How does a binder grip a surface whose nonpolar side chains are mostly small and whose borders are charged? That is the problem posed by this site on an IS200/IS605 family transposase from Aeromonas caviae. One target helix presents V70, I73, A77 and V78, followed by positive R81. Another carries negative D41 beside F42, and a loop offers polar T65 and Q67.

The binder is a nanobody, numbered sequentially along its chain, and each trial alters the best design so far, the incumbent. All structures and binding effects here come from computation, not experiment.

Target sequence: SRHAAYALHVHLVFITKYRKPILGDLHHASFSQCAAEVCRDFGAELKECDGEADHVHMLIEYAPTVQLSVLVISLKAVTSRRLRYDFLDLRGAYSKPVLWT

Starting nanobody: QVQLVESGGGLVQAGGSLRLSCAASGRTFSILVMGWFRQAPGKEREFVAVVDVEFGDTDYAHSVKGRFTISRDNAKNTVYLQMNSLKPEDTAVYYCAVFKRGGGPGIEQYWGQGTQVTVSS

## Trial 1: F29S, F55Y, D59S

In CDR1, F29 has no steady contact with the target. In CDR2, F55 rests against target A77 and R81, and D59 only grazes target I73. The triple variant is a better predicted binder and becomes the incumbent.

S29 stays out of contact. Y55 adds target V78 and hydrogen bonds through its backbone to R81, S59 settles against I73, and binder D57 now meets A77. Removing a carboxylate beside an isoleucine plausibly helps, but the three changes share the credit.

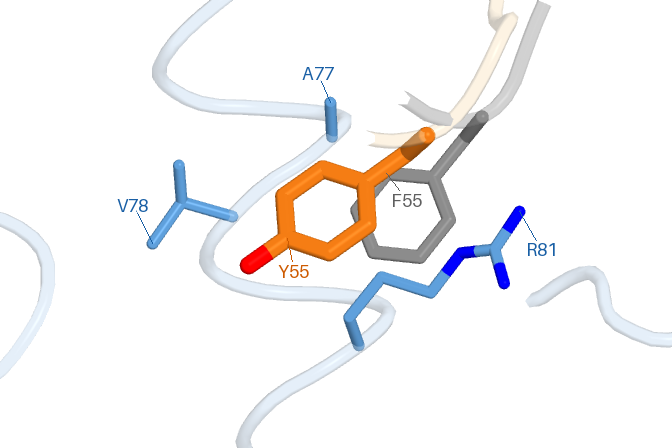
F55Y beside target A77, V78 and R81, with the old side chain gray, the new one orange and target residues blue. Only one of the repeated predictions is pictured each time, with dashes for its possible hydrogen bonds; the text goes by what most predictions agree on, which may be fewer bonds.

## Trial 2: D52Q, G106N

D52 in CDR2 lies against target I73 and A77, while G106 in CDR3 brushes target D41, F42 and G43. Predicted binding is stronger, and both changes carry forward.

Q52 keeps the same partners, and N106 only skims G43. With no new contact to explain the gain, one possibility is that a neutral amide costs less to bury on this nonpolar patch than a carboxylate. Neither change is isolated.

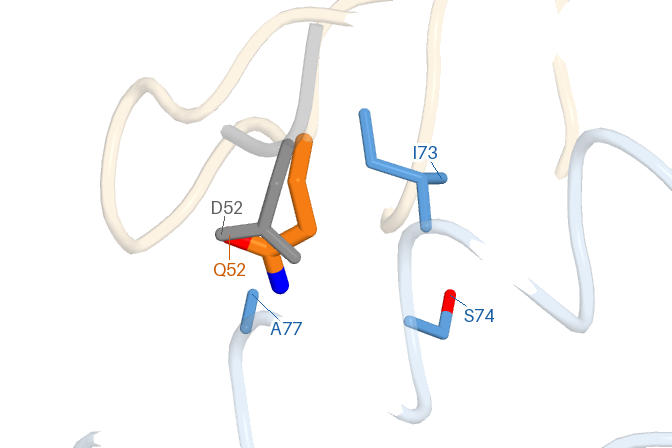
D52Q with target I73, S74 and A77.

## Trial 3: Q109N

Q109 in CDR3 hydrogen bonds to the backbone of target T65. The variant underperforms in silico, so the incumbent stays.

N109 hardly reaches T65, and the bond is gone. Asparagine offers the same amide on a chain one methylene shorter, which suggests that reach matters here.

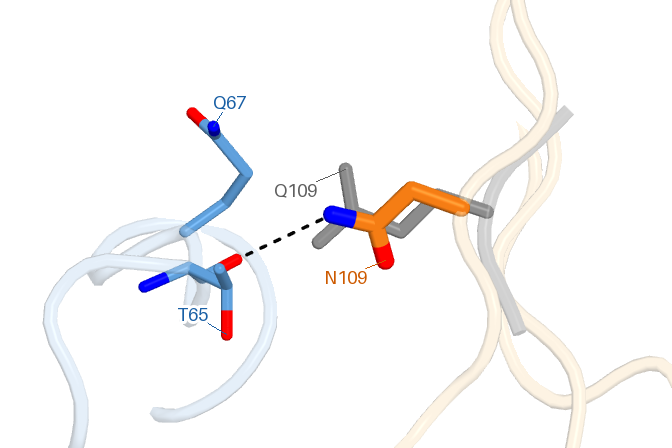
Q109N with target T65 and Q67.

## Trial 4: G102A, G104S

Neither of these CDR3 glycines has a lasting contact with the target. Predicted binding is essentially unchanged, and the pair is not kept.

A102 remains clear of the target, and S104 only brushes its R40 and D41. The loop seems to tolerate these small side chains without putting them to use.

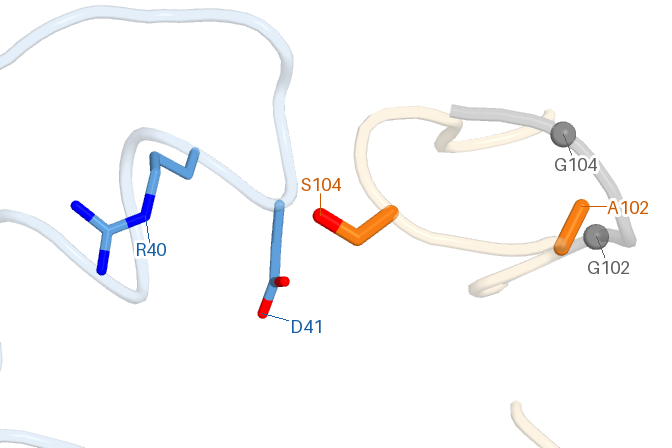
G104S and G102A near target R40 and D41, with the old binder overlaid on the new pose.

## Trial 5: Q52L, Q109N

Q52 sits on target I73 and A77, and Q109 bonds to the target backbone at T65. This variant is a poorer predicted binder than the incumbent.

The pose shifts, leaving L52 on target S74. Binder F37 moves from target Q67 to V70, binder F47 moves from S69 to I73, binder Y55 loses A77, and binder L32 gains D41. N109 does make the T65 bond here, perhaps only because the nanobody has moved. Since Q109N alone already weakens predicted binding, the effect of leucine is unresolved.

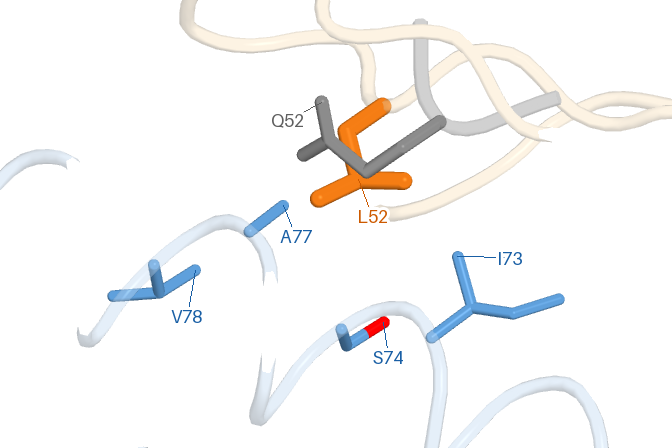
Q52L with target I73, S74, A77 and V78.

## Trial 6: V50A, Y55H, P105N

In CDR2, V50 contacts target I73, and Y55 covers target A77, V78 and R81. P105 in CDR3 skims target R40 and D41. Predicted binding is much weaker, and the changes are dropped.

The complex cannot be modelled reliably, so there are no new contacts to read. Alanine and histidine both offer the helix less nonpolar surface, and losing proline may loosen CDR3. Any of these could contribute.

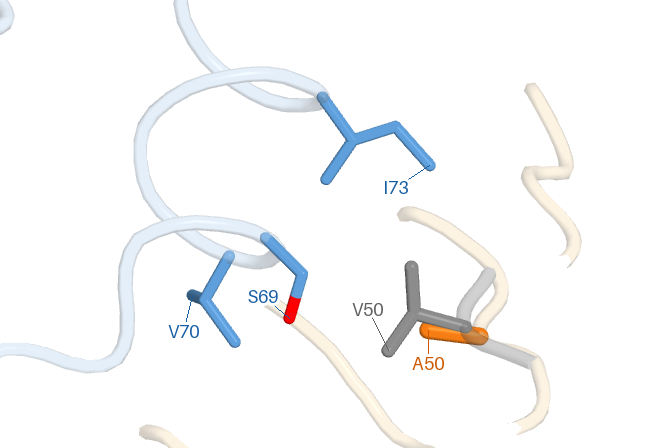
V50A near target S69, V70 and I73, with the variant overlaid on the incumbent's pose.

## Trial 7: S59D, Q109N

S59 lies against target I73, and Q109 holds the backbone of target T65. The pair underperforms in silico and is set aside.

D59 and N109 retain only glancing contact with those partners, and binder Q52 loses I73 as well. Aspartate appears to disturb the packing around that isoleucine, though Q109N could account for the outcome by itself.

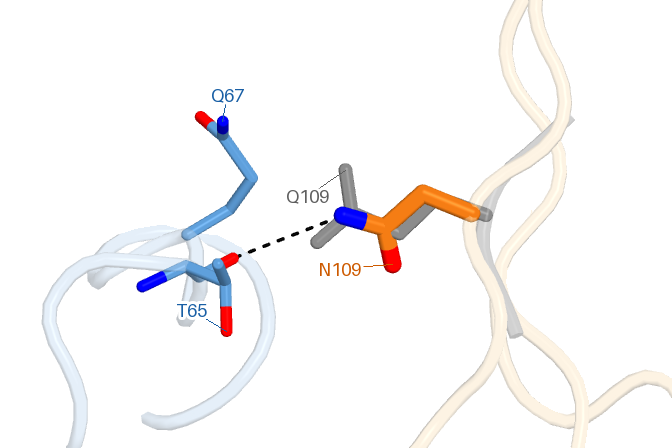
Q109N with target T65 and Q67.

## Trial 8: Y55M, R101T

Y55 spans target A77, V78 and R81, while R101 in CDR3 forms a salt bridge with target D41. The result is a far poorer predicted binder, and the incumbent stands.

No dependable pose emerges. Threonine cannot supply the salt bridge, and methionine replaces a flat ring with a flexible chain. Both ends of the interface may suffer, in unknown proportions.

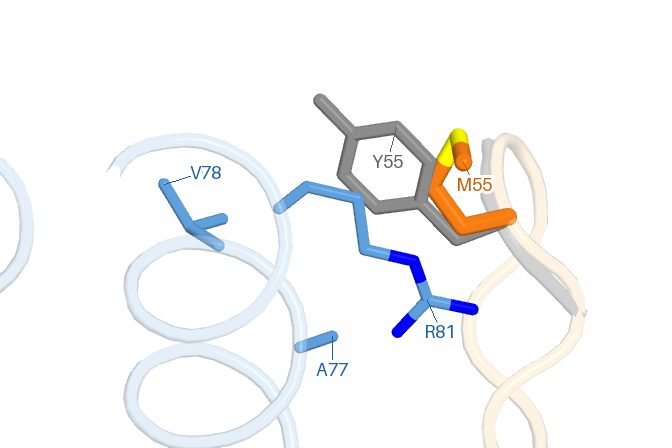
Y55M near target A77, V78 and R81, with the variant overlaid on the incumbent's pose.

## Trial 9: Q52D, S59D

Q52 touches target I73 and A77, and S59 also touches I73. With both starting aspartates restored, predicted binding is far weaker, and neither is kept.

D52 holds only A77, D59 scarcely meets I73, and framework F37 loses target Q67. The likely lesson, consistent with trials 1, 2 and 7, is that I73 prefers neutral neighbors. A carboxylate there gives up water without finding a compensating charge.

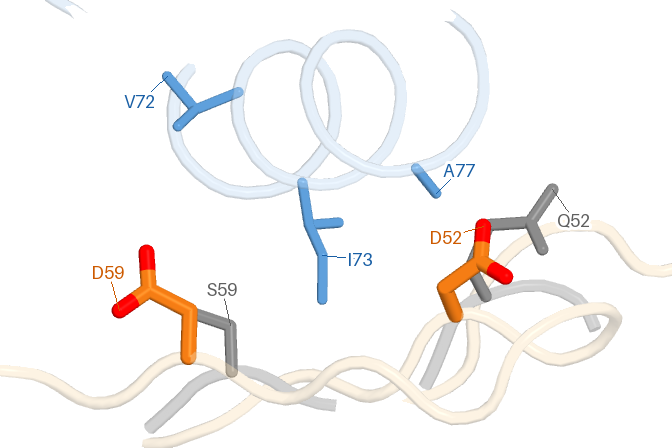
Q52D and S59D with target V72, I73 and A77.

## Trial 10: L32F, Y55F

L32 in CDR1 grazes target F42, and Y55 lies across target A77, V78 and R81. The variant performs about as well as the incumbent in silico and does not replace it.

F32 packs against target F42 and V70, while F55 keeps A77 and R81 but loses V78. A gain and a loss may cancel, or neither may matter much.

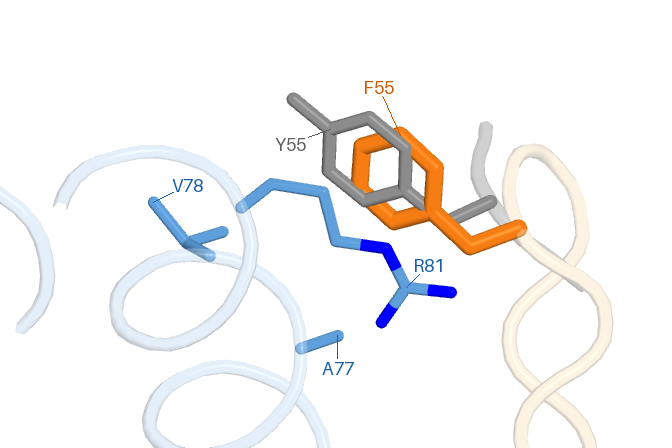
Y55F with target A77, V78 and R81.

## Trial 11: D57R, S59Y

D57 in CDR2 contacts target I73 and A77 and forms a salt bridge with target R81. S59 adjoins I73. This pair underperforms by a wide margin in silico and is discarded.

The modelled pose is too uncertain to give contacts. Arginine would put like charges where the salt bridge was, and tyrosine may crowd the space that serine fills. Either is a plausible cause.

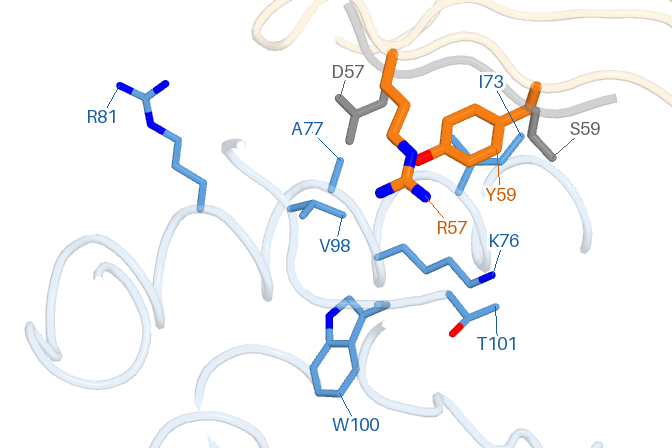
D57R and S59Y with target residues including I73, K76, A77 and R81.

## Trial 12: Y55L, I107K

Y55 rests on target A77, V78 and R81, and I107 in CDR3 leans on target F42. Predicted binding is much weaker than the incumbent's.

The nanobody shifts position. L55 still meets A77 and R81, but K107 finds no steady partner. Lysine is probably a poor substitute for a compact hydrophobe here, although losing the ring at 55 may also count.

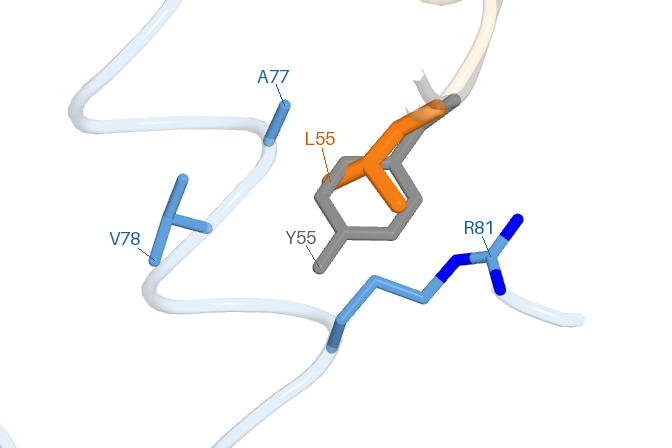
Y55L with target A77, V78 and R81.

## Trial 13: Y55F

This change removes only the hydroxyl from the ring that covers target A77, V78 and R81. Predicted binding holds about level, and the incumbent retains Y55.

F55 keeps A77 and R81 without V78, so the hydroxyl and the V78 contact appear dispensable. By inference, L32F adds little in trial 10, and the gain in trial 1 probably owes more to the other changes than to F55Y.

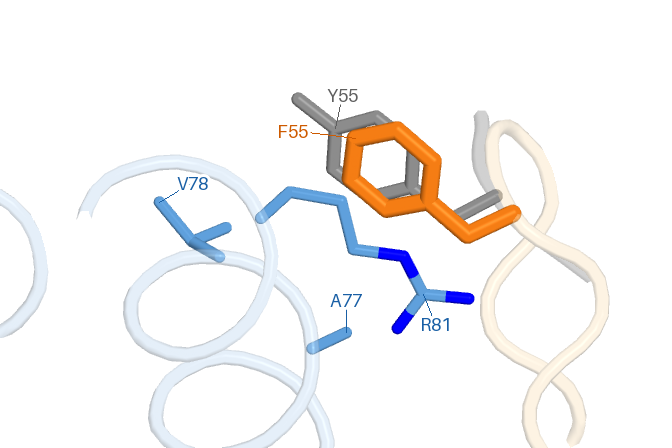
Y55F with target A77, V78 and R81.

## Trial 14: V33P, F99L, Q109T

V33 in CDR1 contacts target V70 and I73, F99 in CDR3 contacts target Q67 and V70, and Q109 bonds to target T65. Together the changes make a much poorer predicted binder and are rejected.

There is no trustworthy pose to inspect. Proline could distort the backbone at 33, leucine covers less than phenylalanine, and threonine likely falls short of T65. Their effects cannot be separated.

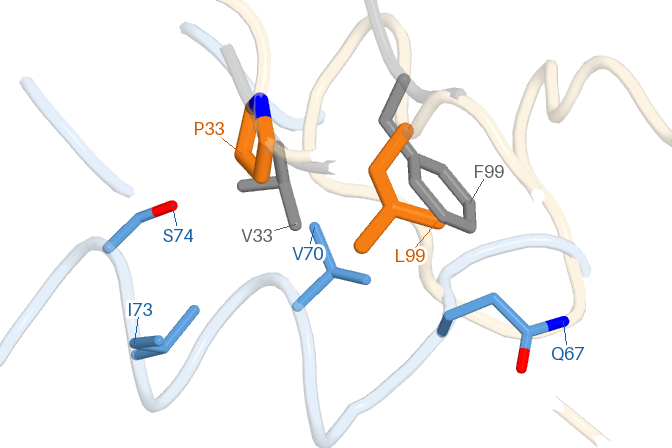
V33P and F99L near target Q67, V70, I73 and S74, with the variant overlaid on the incumbent's pose.

## Trial 15: I107L

I107 packs against target F42. Its isomer leucine underperforms in silico, so isoleucine stays.

L107 still meets F42, and the contacts do not explain the difference. Isoleucine branches closer to the backbone, which may give a closer fit or a steadier loop. Hydrophobicity alone seems insufficient.

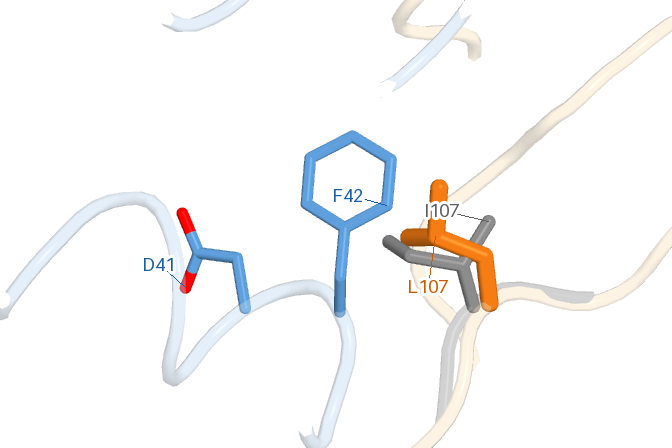
I107L with target D41 and F42.

## Trial 16: V50I, D57M, F99R

V50 touches target I73. D57 lies on I73 and A77 and pairs with target R81, and F99 covers target Q67 and V70. Predicted binding is far weaker, leaving the incumbent in place.

The variant cannot be placed on the target with confidence. Methionine forfeits the salt bridge, arginine brings charge toward V70, and isoleucine may overfill position 50, but none can be singled out.

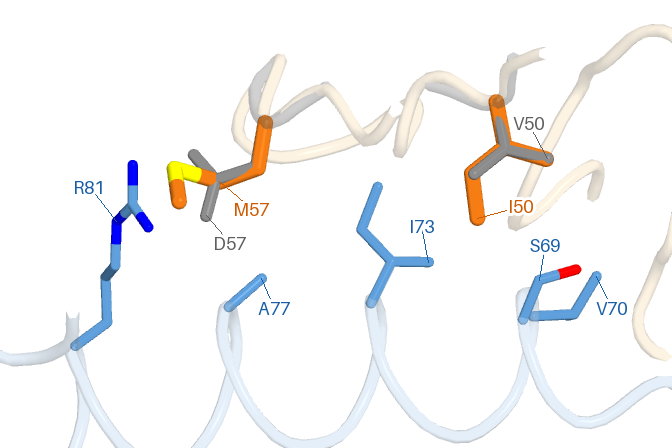
D57M and V50I near target S69, V70, I73, A77 and R81, with the variant overlaid on the incumbent's pose.

## Trial 17: K100P

K100 in CDR3 makes no steady target contact and sits between binder F99 and R101. The proline variant outperforms the incumbent in silico and takes its place.

P100 only brushes target D41, but its neighbors engage further. R101 now packs against D41 in addition to its salt bridge, and G102 forms a backbone-to-backbone hydrogen bond with D41. Proline restricts backbone rotation and probably holds the loop in a shape suited to these contacts.

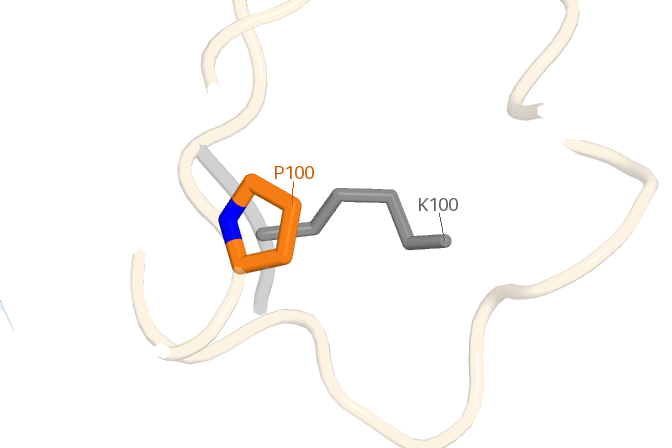
K100P, with no target residue close enough to be drawn.

## The resulting design

The best design overall carries F29S, D52Q, F55Y, D59S, K100P and G106N. It is a far better predicted binder than the starting nanobody, and its interface is modelled with confidence.

Final nanobody: QVQLVESGGGLVQAGGSLRLSCAASGRTSSILVMGWFRQAPGKEREFVAVVQVEYGDTSYAHSVKGRFTISRDNAKNTVYLQMNSLKPEDTAVYYCAVFPRGGGPNIEQYWGQGTQVTVSS

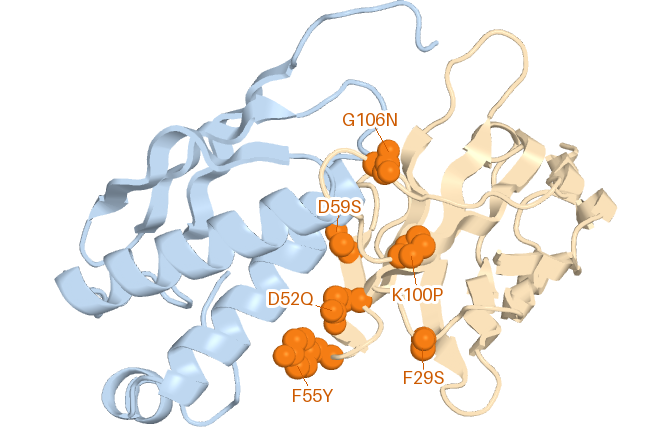
The final complex, with the target pale blue, the binder pale orange and side chains that differ from the start as orange spheres.

## What this target wants

The predictions favor a nonpolar or neutral cover for target V70 and I73. Binder V33 and F99 meet V70, while V50, Q52 and S59 surround I73. Framework F37 and W111 rest on target Q67, and F47 on S69. Position 55 appears to suit tyrosine or phenylalanine against target A77 and R81. Every other residue tried there accompanies a large predicted loss, though always alongside other changes.

Around this center, the models favor matched polar partners: binder D57 for target R81, binder R101 for target D41, and a glutamine at 109 long enough to reach the T65 backbone. In CDR3 they also favor proline at 100, which seems to position its neighbors on D41, and isoleucine at 107, which lies on target F42 in earlier designs and on G43 in the final one.

The predictions argue against aspartates at 52 and 59 together, asparagine at 109 and leucine at 107. On less direct evidence, they also disfavor lysine at 107, removing either salt bridge, and changing several central packing residues at once.